# Mutations in a minibinder against an alkylhydroperoxidase

The target was an alkylhydroperoxidase from unclassified Gemmatimonadota.

Target sequence: MRYDAFRKRLVEAVLHAPGETPEALRRAVLDHGSTPPALASYVDTVKRHAYKVTDADIVSLQQAGQSDDTLFEITVAAAVGAALHRLDRGMAALRGEEPD

Starting binder: MDEFFEEILETLAFIFKFFSKEISASHFNLLHNPFKAMAEFEGIDVKEVYKIFLKAAKKDNSEEFIKQAEKYIKENQ

Computed backbone of the complex, before any changes:
Amino acid sequence: MRYDAFRKRLVEAVLHAPGETPEALRRAVLDHGSTPPALASYVDTVKRHAYKVTDADIVSLQQAGQSDDTLFEITVAAAVGAALHRLDRGMAALRGEEPD
Amino acid sequence: MDEFFEEILETLAFIFKFFSKEISASHFNLLHNPFKAMAEFEGIDVKEVYKIFLKAAKKDNSEEFIKQAEKYIKENQ
Repeated sequence: MRYDAFRKRLVEAVLHAPGETPEALRRAVLDHGSTPPALASYVDTVKRHAYKVTDADIVSLQQAGQSDDTLFEITVAAAVGAALHRLDRGMAALRGEEPD
Repeated sequence: MDEFFEEILETLAFIFKFFSKEISASHFNLLHNPFKAMAEFEGIDVKEVYKIFLKAAKKDNSEEFIKQAEKYIKENQ
């Protein structure tokens, strides 16, 4: 399977997976787009330093009104997005191209 | 490529422990689509992706929790 087809397939799998979060939110999380301020710090932590996520981080978001389903859906999108970003950089390096 | 998938699976397995003491269908329904896409890319059965995910999850979750996850996956494959 070619890289472009794989990337598209994985992104679509996340965007169209069943759940309560809107596709636009999942896409923003996947693509480093504009995320709601309430989720932005959490998304950044998952993408950069997933192993620094703590019980307290999750409890704080839940207490602020985020459902477990929303948080898990956002987590999946963030994890996939971070991995795809790293893969995109690797593919650009193999072609001798780097993002602007 | 298996390093790419393992990275995603390890991240999800690590964070999975923070979401409820009970395994829910919504968690695995969400995971199934990306896991299936990964399996198609590698040319393997999606069950193998779930096995890699559960192996990573054993690092951070109790045996009882893992047993419940395995039961759910077996019943919904």

All structures here were predicted, and every change in binding reflects a computational model's assessment of them rather than a measurement.

1. L12E and F41M were made in the starting binder, the first template (the best design so far), and the modelled interaction became far weaker. Binder L12 had rested against target T75 and V76, and binder F41 against target F6. The mutant could not be placed with confidence. Burying a carboxylate in place of leucine was a plausible cause, although the mutations were not tested separately.

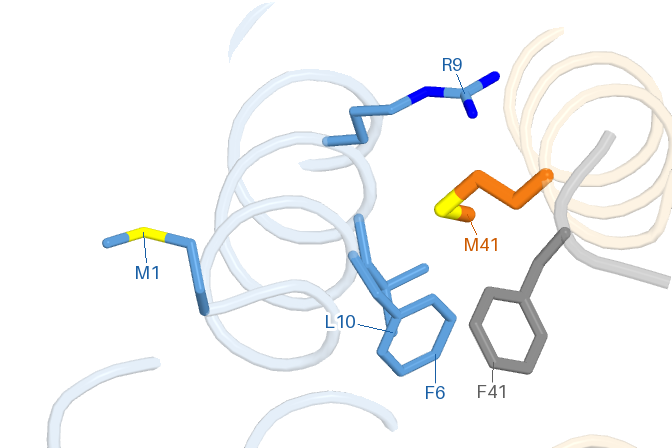
F41M is shown near target M1, F6, R9 and L10, with the old side chain gray, the new one orange and target residues blue. In every panel, a dashed line is a polar contact in that particular model; some don't hold up in repeat predictions, and the text doesn't count them.

2. F5N, F18G and F41H together ranked far worse than the template, again without a reliable pose. Binder F5 and F41 had both touched target F6, while F18, in a binder loop, had covered target V53, T54, D55 and I58. Losing so much nonpolar surface probably undermined both patches.

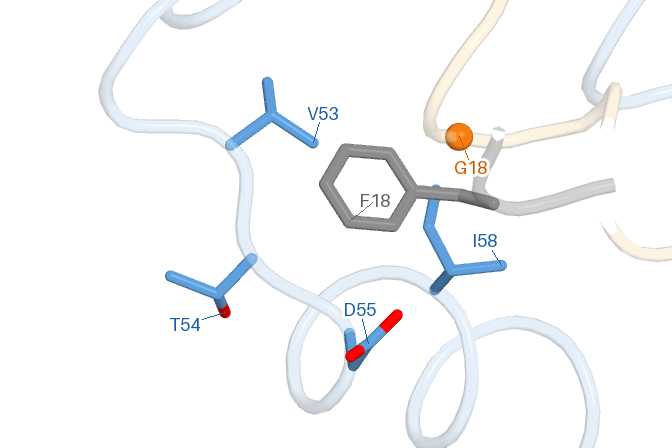
F18G is shown beside target V53, T54, D55 and I58, with the variant laid onto the earlier design's pose.

3. With F19Q and H27Q, computed binding went down. Binder F19 had nestled among target I58, D68, L71 and F72, of which glutamine reached only F72. Binder Q27 stayed against target F72 and formed a hydrogen bond to target D69, as binder S26 lost its own. Either lost ring could have accounted for the decline.

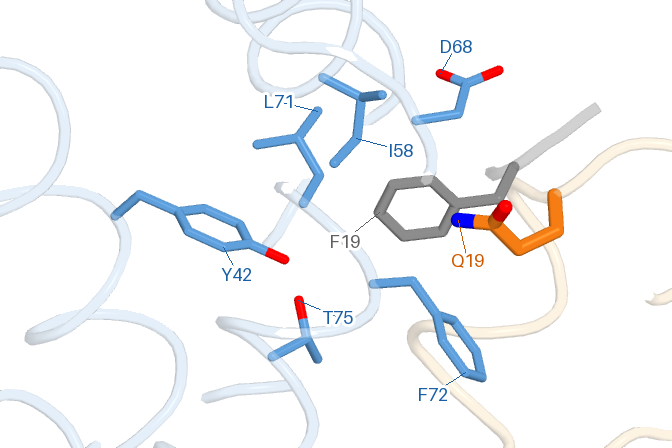
F19Q is shown among target I58, D68, L71 and F72.

4. F4Y, N33S and F41H left the ranking about the same. Binder F4 had contacted target F6, L10, A83, L84 and L87, whereas tyrosine lay against R86 and L87. Binder S33 kept target A13 but lost A17, and binder H41 reached target Y3 as well as F6. The broad contacts of F4 thus appeared replaceable, at least in this combination.

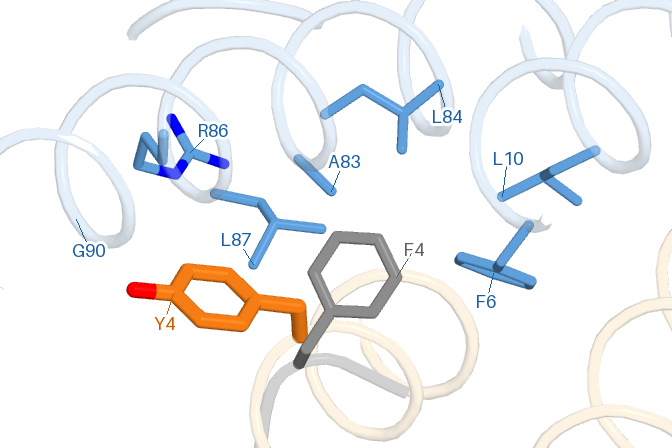
F4Y is shown with target F6, L10, A83, L84, R86 and L87.

5. L12I with F19Q was neither favored nor disfavored by the calculation. Binder I12 remained on target V76 and exchanged T75 for F72, preserving the nonpolar character that glutamate had removed. Binder Q19 touched target D68 and F72 and hydrogen-bonded to the D68 backbone. Its tolerance here cast suspicion on H27Q in design 3, though L12I or the new bond might have compensated.

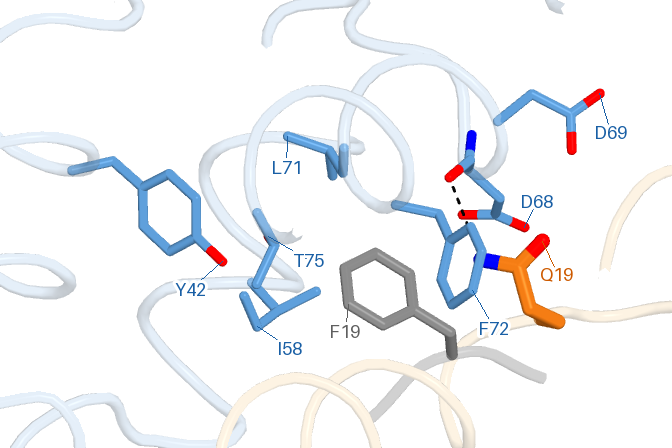
F19Q is shown near target I58, D68, D69, L71 and F72.

6. After F4M and N29D, computed binding was essentially unchanged. Methionine retained target F6, A83 and L87, again suggesting that binder position 4 did not need a ring. Binder D29 only grazed target P18, and the hydrogen bond to target D69 passed from binder S26 to H27.

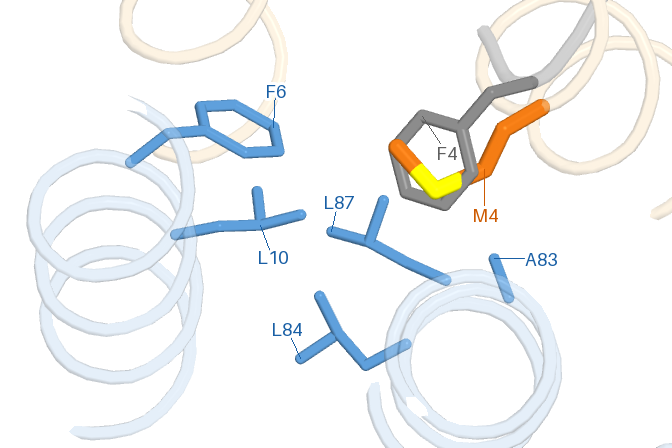
F4M is shown against target F6, L10, A83, L84 and L87.

7. The modelled interface deteriorated with E10M and F18W. Binder position 10 had no persistent contact before or after. Tryptophan kept the target partners of F18 and added a hydrogen bond to target D55, but contacts lost elsewhere included binder F4 with target F6 and binder L30 with target V76. The larger ring may have shifted the binder, at a cost that the new bond did not repay.

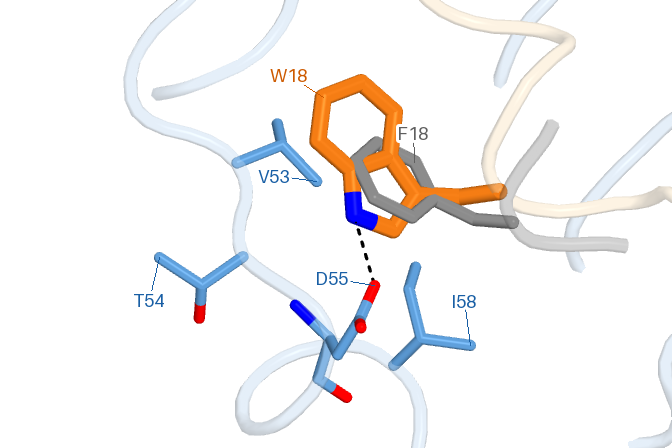
F18W is shown beside target V53, T54, D55 and I58.

8. I8L, F14M and L30I ranked level with the template. Binder L8 added target A79 to V80 and A83, binder M14 stayed on target A50 and Y51, and binder I30 retained target A17, F72, E73 and V76. These sites seemed to accept nonpolar side chains of similar size but different shape.

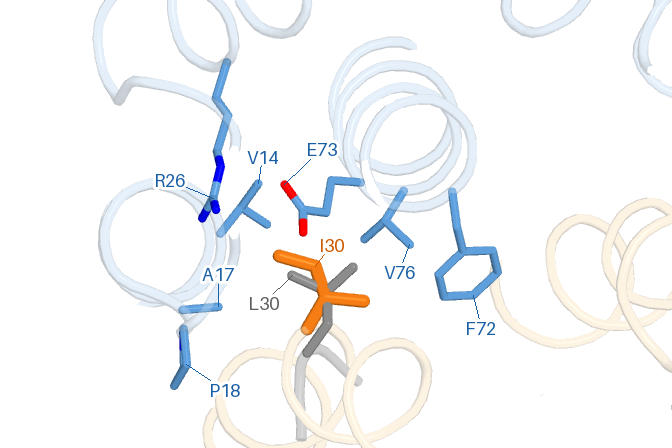
L30I is shown among target A17, F72, E73 and V76.

9. E10L and F14Y made no appreciable difference to the modelled interaction. Binder position 10 remained out of steady contact. Binder Y14 kept target A50 and Y51, reached V53, and hydrogen-bonded to the backbone of Y51 and V53. Polar groups must give up water to pair with each other, which may explain why the added bonds brought no net gain.

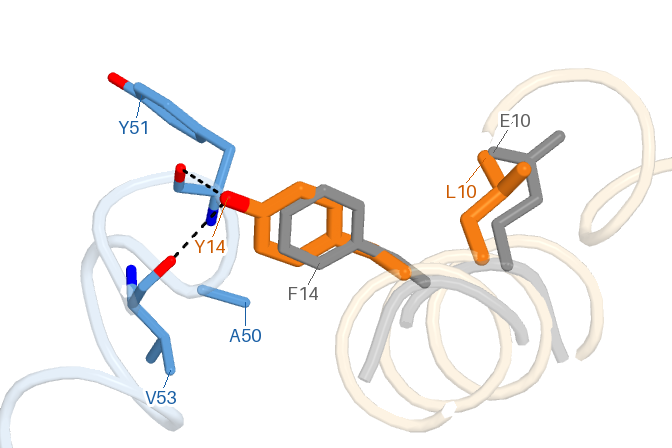
F14Y and E10L are shown with target A50, Y51 and V53.

10. Computed binding held steady with A37V and F41H, so the starting binder remained the template. Valine added target F6 to the R9 and L10 contacts of alanine, and histidine stayed on target F6. Any benefit may have been offset by the histidine or by losses elsewhere, such as that of binder F14 with target A50.

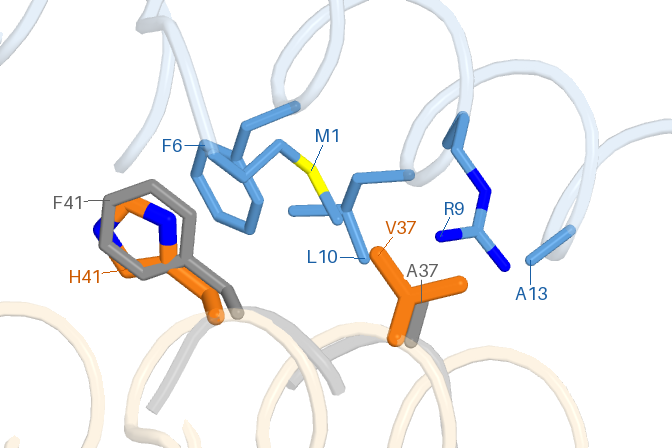
A37V and F41H are shown near target F6, R9 and L10.

11. F16L and A37V strengthened the modelled interaction, and this design became the template. Binder L16 touched target F72, as phenylalanine had, while binder V37 again reached target F6, R9 and L10. Binder F41, retained this time, gained target Y3. Valine may have filled space more usefully beside phenylalanine than beside histidine, or leucine may have fitted better at position 16; neither mutation was isolated.

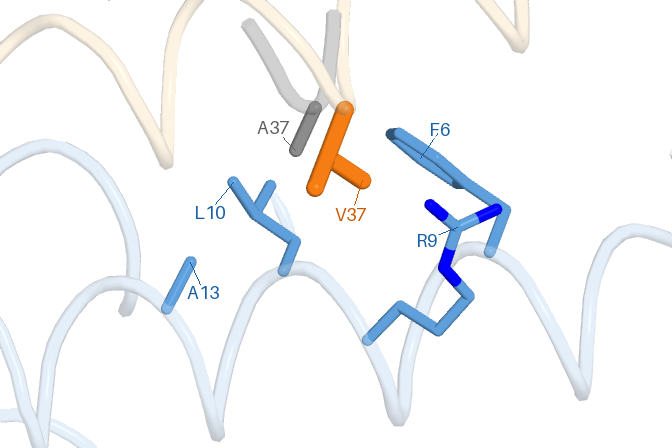
A37V is shown facing target F6, R9, L10 and A13.

12. F18W and N29D were disfavored relative to the new template. Tryptophan held target D55 and I58 but lost V53 and T54, while binder position 29 only brushed target P18 in either form. Since N29D had been tolerated in design 6 and both F18W designs had declined, an oversized ring was the likelier cause.

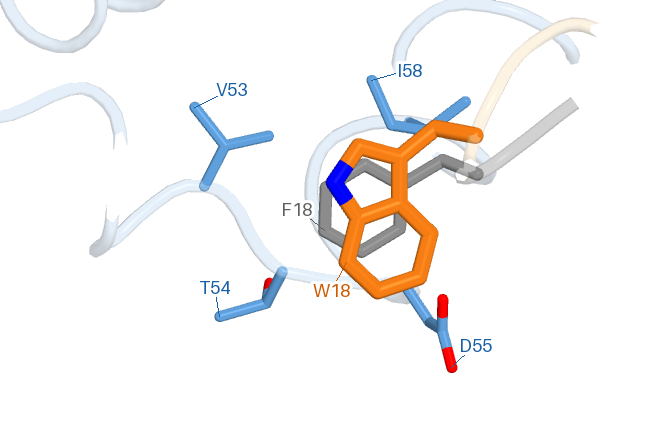
F18W is shown with target V53, T54, D55 and I58.

13. With E3R and F4A, computed binding went up, and both were carried forward. Binder E3 had lacked a steady partner, whereas arginine lay against target R86 despite their like charges. Binder A4 kept target A83 and L87 but lost F6, and binder F5 gained target L87. Arginines can stack, and removing a bulky ring may have let the helix settle, but the contacts did not clearly explain the gain.

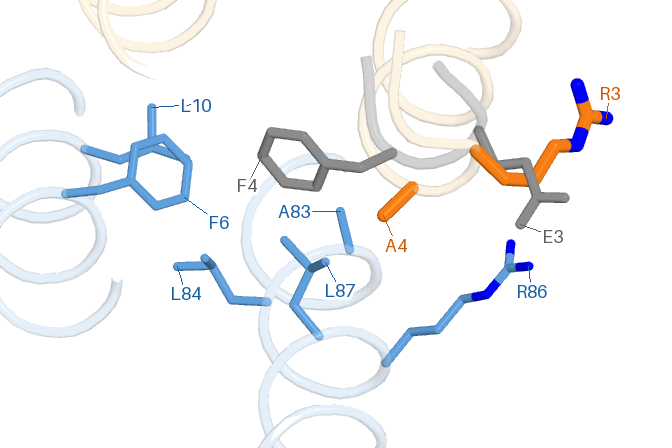
F4A and E3R are shown near target F6, A83, R86 and L87.

14. The modelled interface improved with D2E, I15A and K17R, which all entered the template. Binder K17 had made no lasting contact, but arginine hydrogen-bonded to the backbone of target A50 and V53, as its guanidinium group is well suited to do. Binder I15 had pressed on target V53 and T75, whereas alanine only skimmed V46, T75 and A79. Binder position 2 lost a marginal contact with target L87. The arginine bonds were a plausible source of the gain, perhaps with alanine making room, but the credit could not be divided.

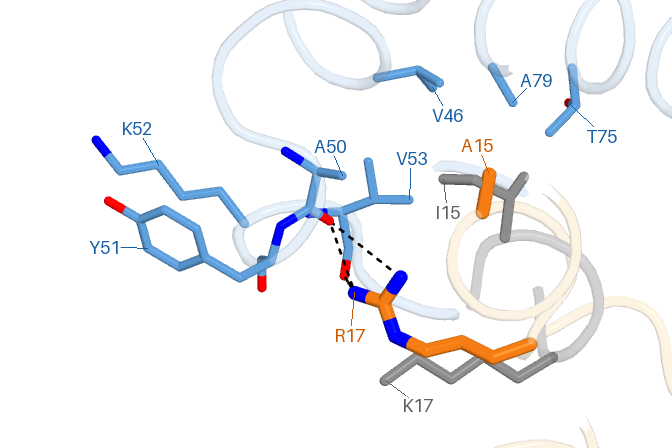
I15A and K17R are shown near target V46, A50, V53, T75 and A79, with the old binder laid onto the new pose.

15. F14A and H27Q sent computed binding sharply down. Alanine kept target Y51 but lost A50, while binder Q27 preserved both the hydrogen bond to target D69 and the contact with F72. These changes looked modest for so large a fall. Methionine and tyrosine had been tolerated at position 14, suggesting a need for bulk, but H27Q had also been part of an earlier decline.

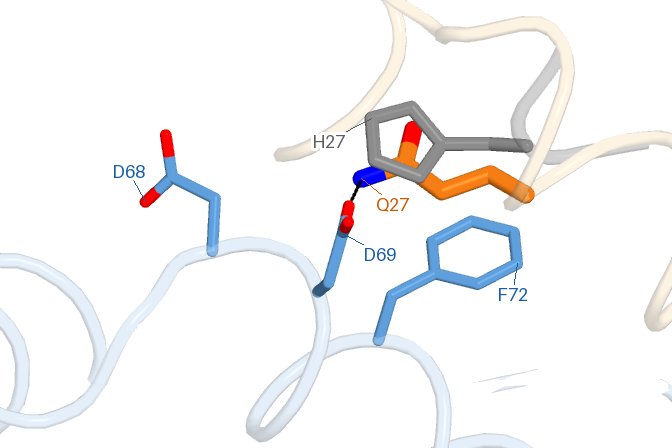
H27Q is shown beside target D68, D69 and F72.

16. E22S, H27P and L30I ranked worse than the template. Serine removed a close approach of like charges between binder E22 and target D68, along with most of that contact, and binder I30 kept the same partners as leucine. Binder P27 still touched target F72 but lost the hydrogen bond to D69. Proline, which can also distort a helix, was the most plausible liability.

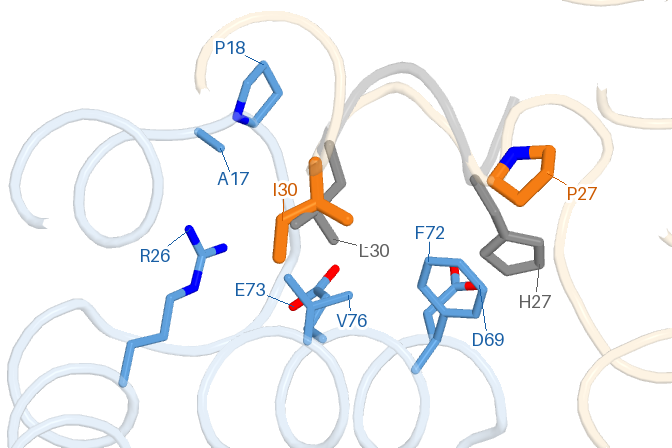
L30I and H27P are shown with target A17, D69, F72, E73 and V76.

17. The modelled interaction weakened with F41H and N61K. Binder F41 had contacted target M1, Y3 and F6, whereas histidine met R2 and F6. Binder position 61 had no steady contact in either form. The more polar ring probably suited this patch less well, although F41H had appeared in neutral designs 4 and 10. Any cost may have depended on the surrounding mutations, and an indirect effect of N61K remained possible.

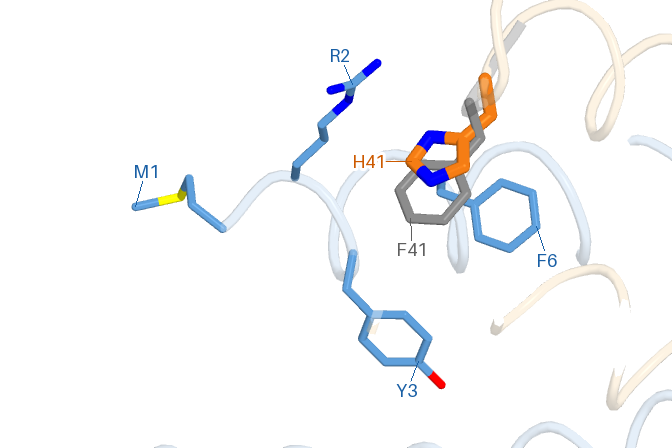
F41H is shown near target M1, R2, Y3 and F6.

18. N29H with E40D was disfavored by the calculation. Binder position 29 stayed at the fringe of target P18. Binder E40 had formed a salt bridge with target R9, but aspartate, shorter by one methylene, found no stable partner. Keeping the charge without the reach was apparently insufficient.

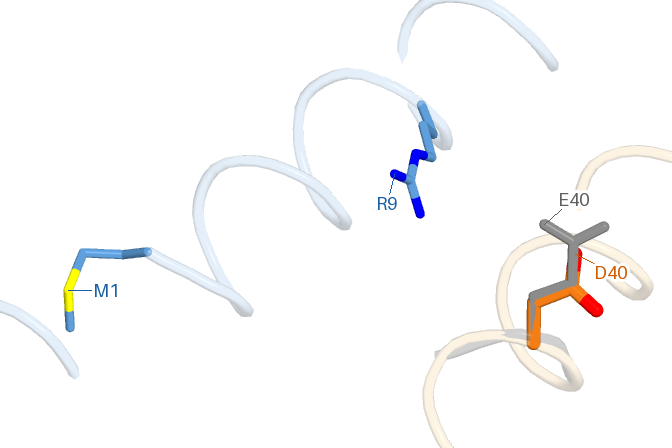
E40D is shown with target M1 and R9.

Design 14 was the best overall, carrying D2E, E3R, F4A, I15A, F16L, K17R and A37V. It ranked far better than the starting binder, and its interface was predicted with confidence.

Final binder: MERAFEEILETLAFALRFFSKEISASHFNLLHNPFKVMAEFEGIDVKEVYKIFLKAAKKDNSEEFIKQAEKYIKENQ

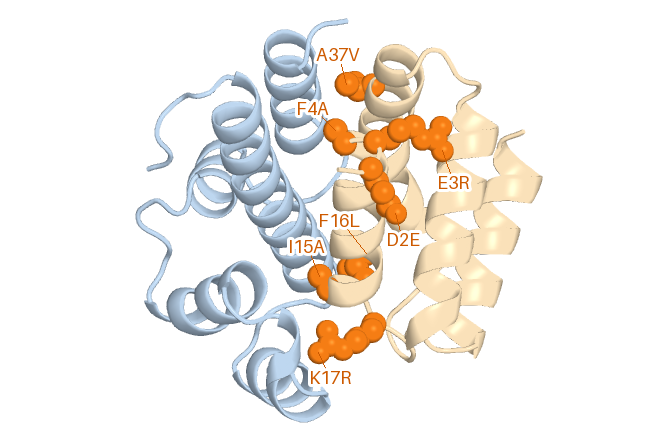
The final complex is shown with the target pale blue, the binder pale orange and the side chains that differ from the start as orange spheres.

The predictions favored a binder with a broad nonpolar face. Binder L12, L16, F19 and L30 covered the region around target F72, T75 and V76, while binder I8, V37, M38 and F41 gathered around target F6. Binder F14 lay on target A50 and Y51, and binder F18 on target V53, T54 and D55. Position 14 appeared to need bulk and position 18 a ring of phenylalanine's size, whereas alanine sufficed at 4 and 15 alongside their accompanying mutations.

Around this face, the favored designs placed polar side chains within reach of specific partners: binder R17 at the backbone of target A50 and V53, binder H27 at target D69, and binder E7 and E40 at target R86 and R9, respectively. The calculation disfavored designs with a charge at position 12, alanine at 14, glycine or tryptophan at 18, glutamine or proline at 27, aspartate at 40 and, in the final template, histidine at 41. Because every design combined mutations, each of these preferences remains an inference.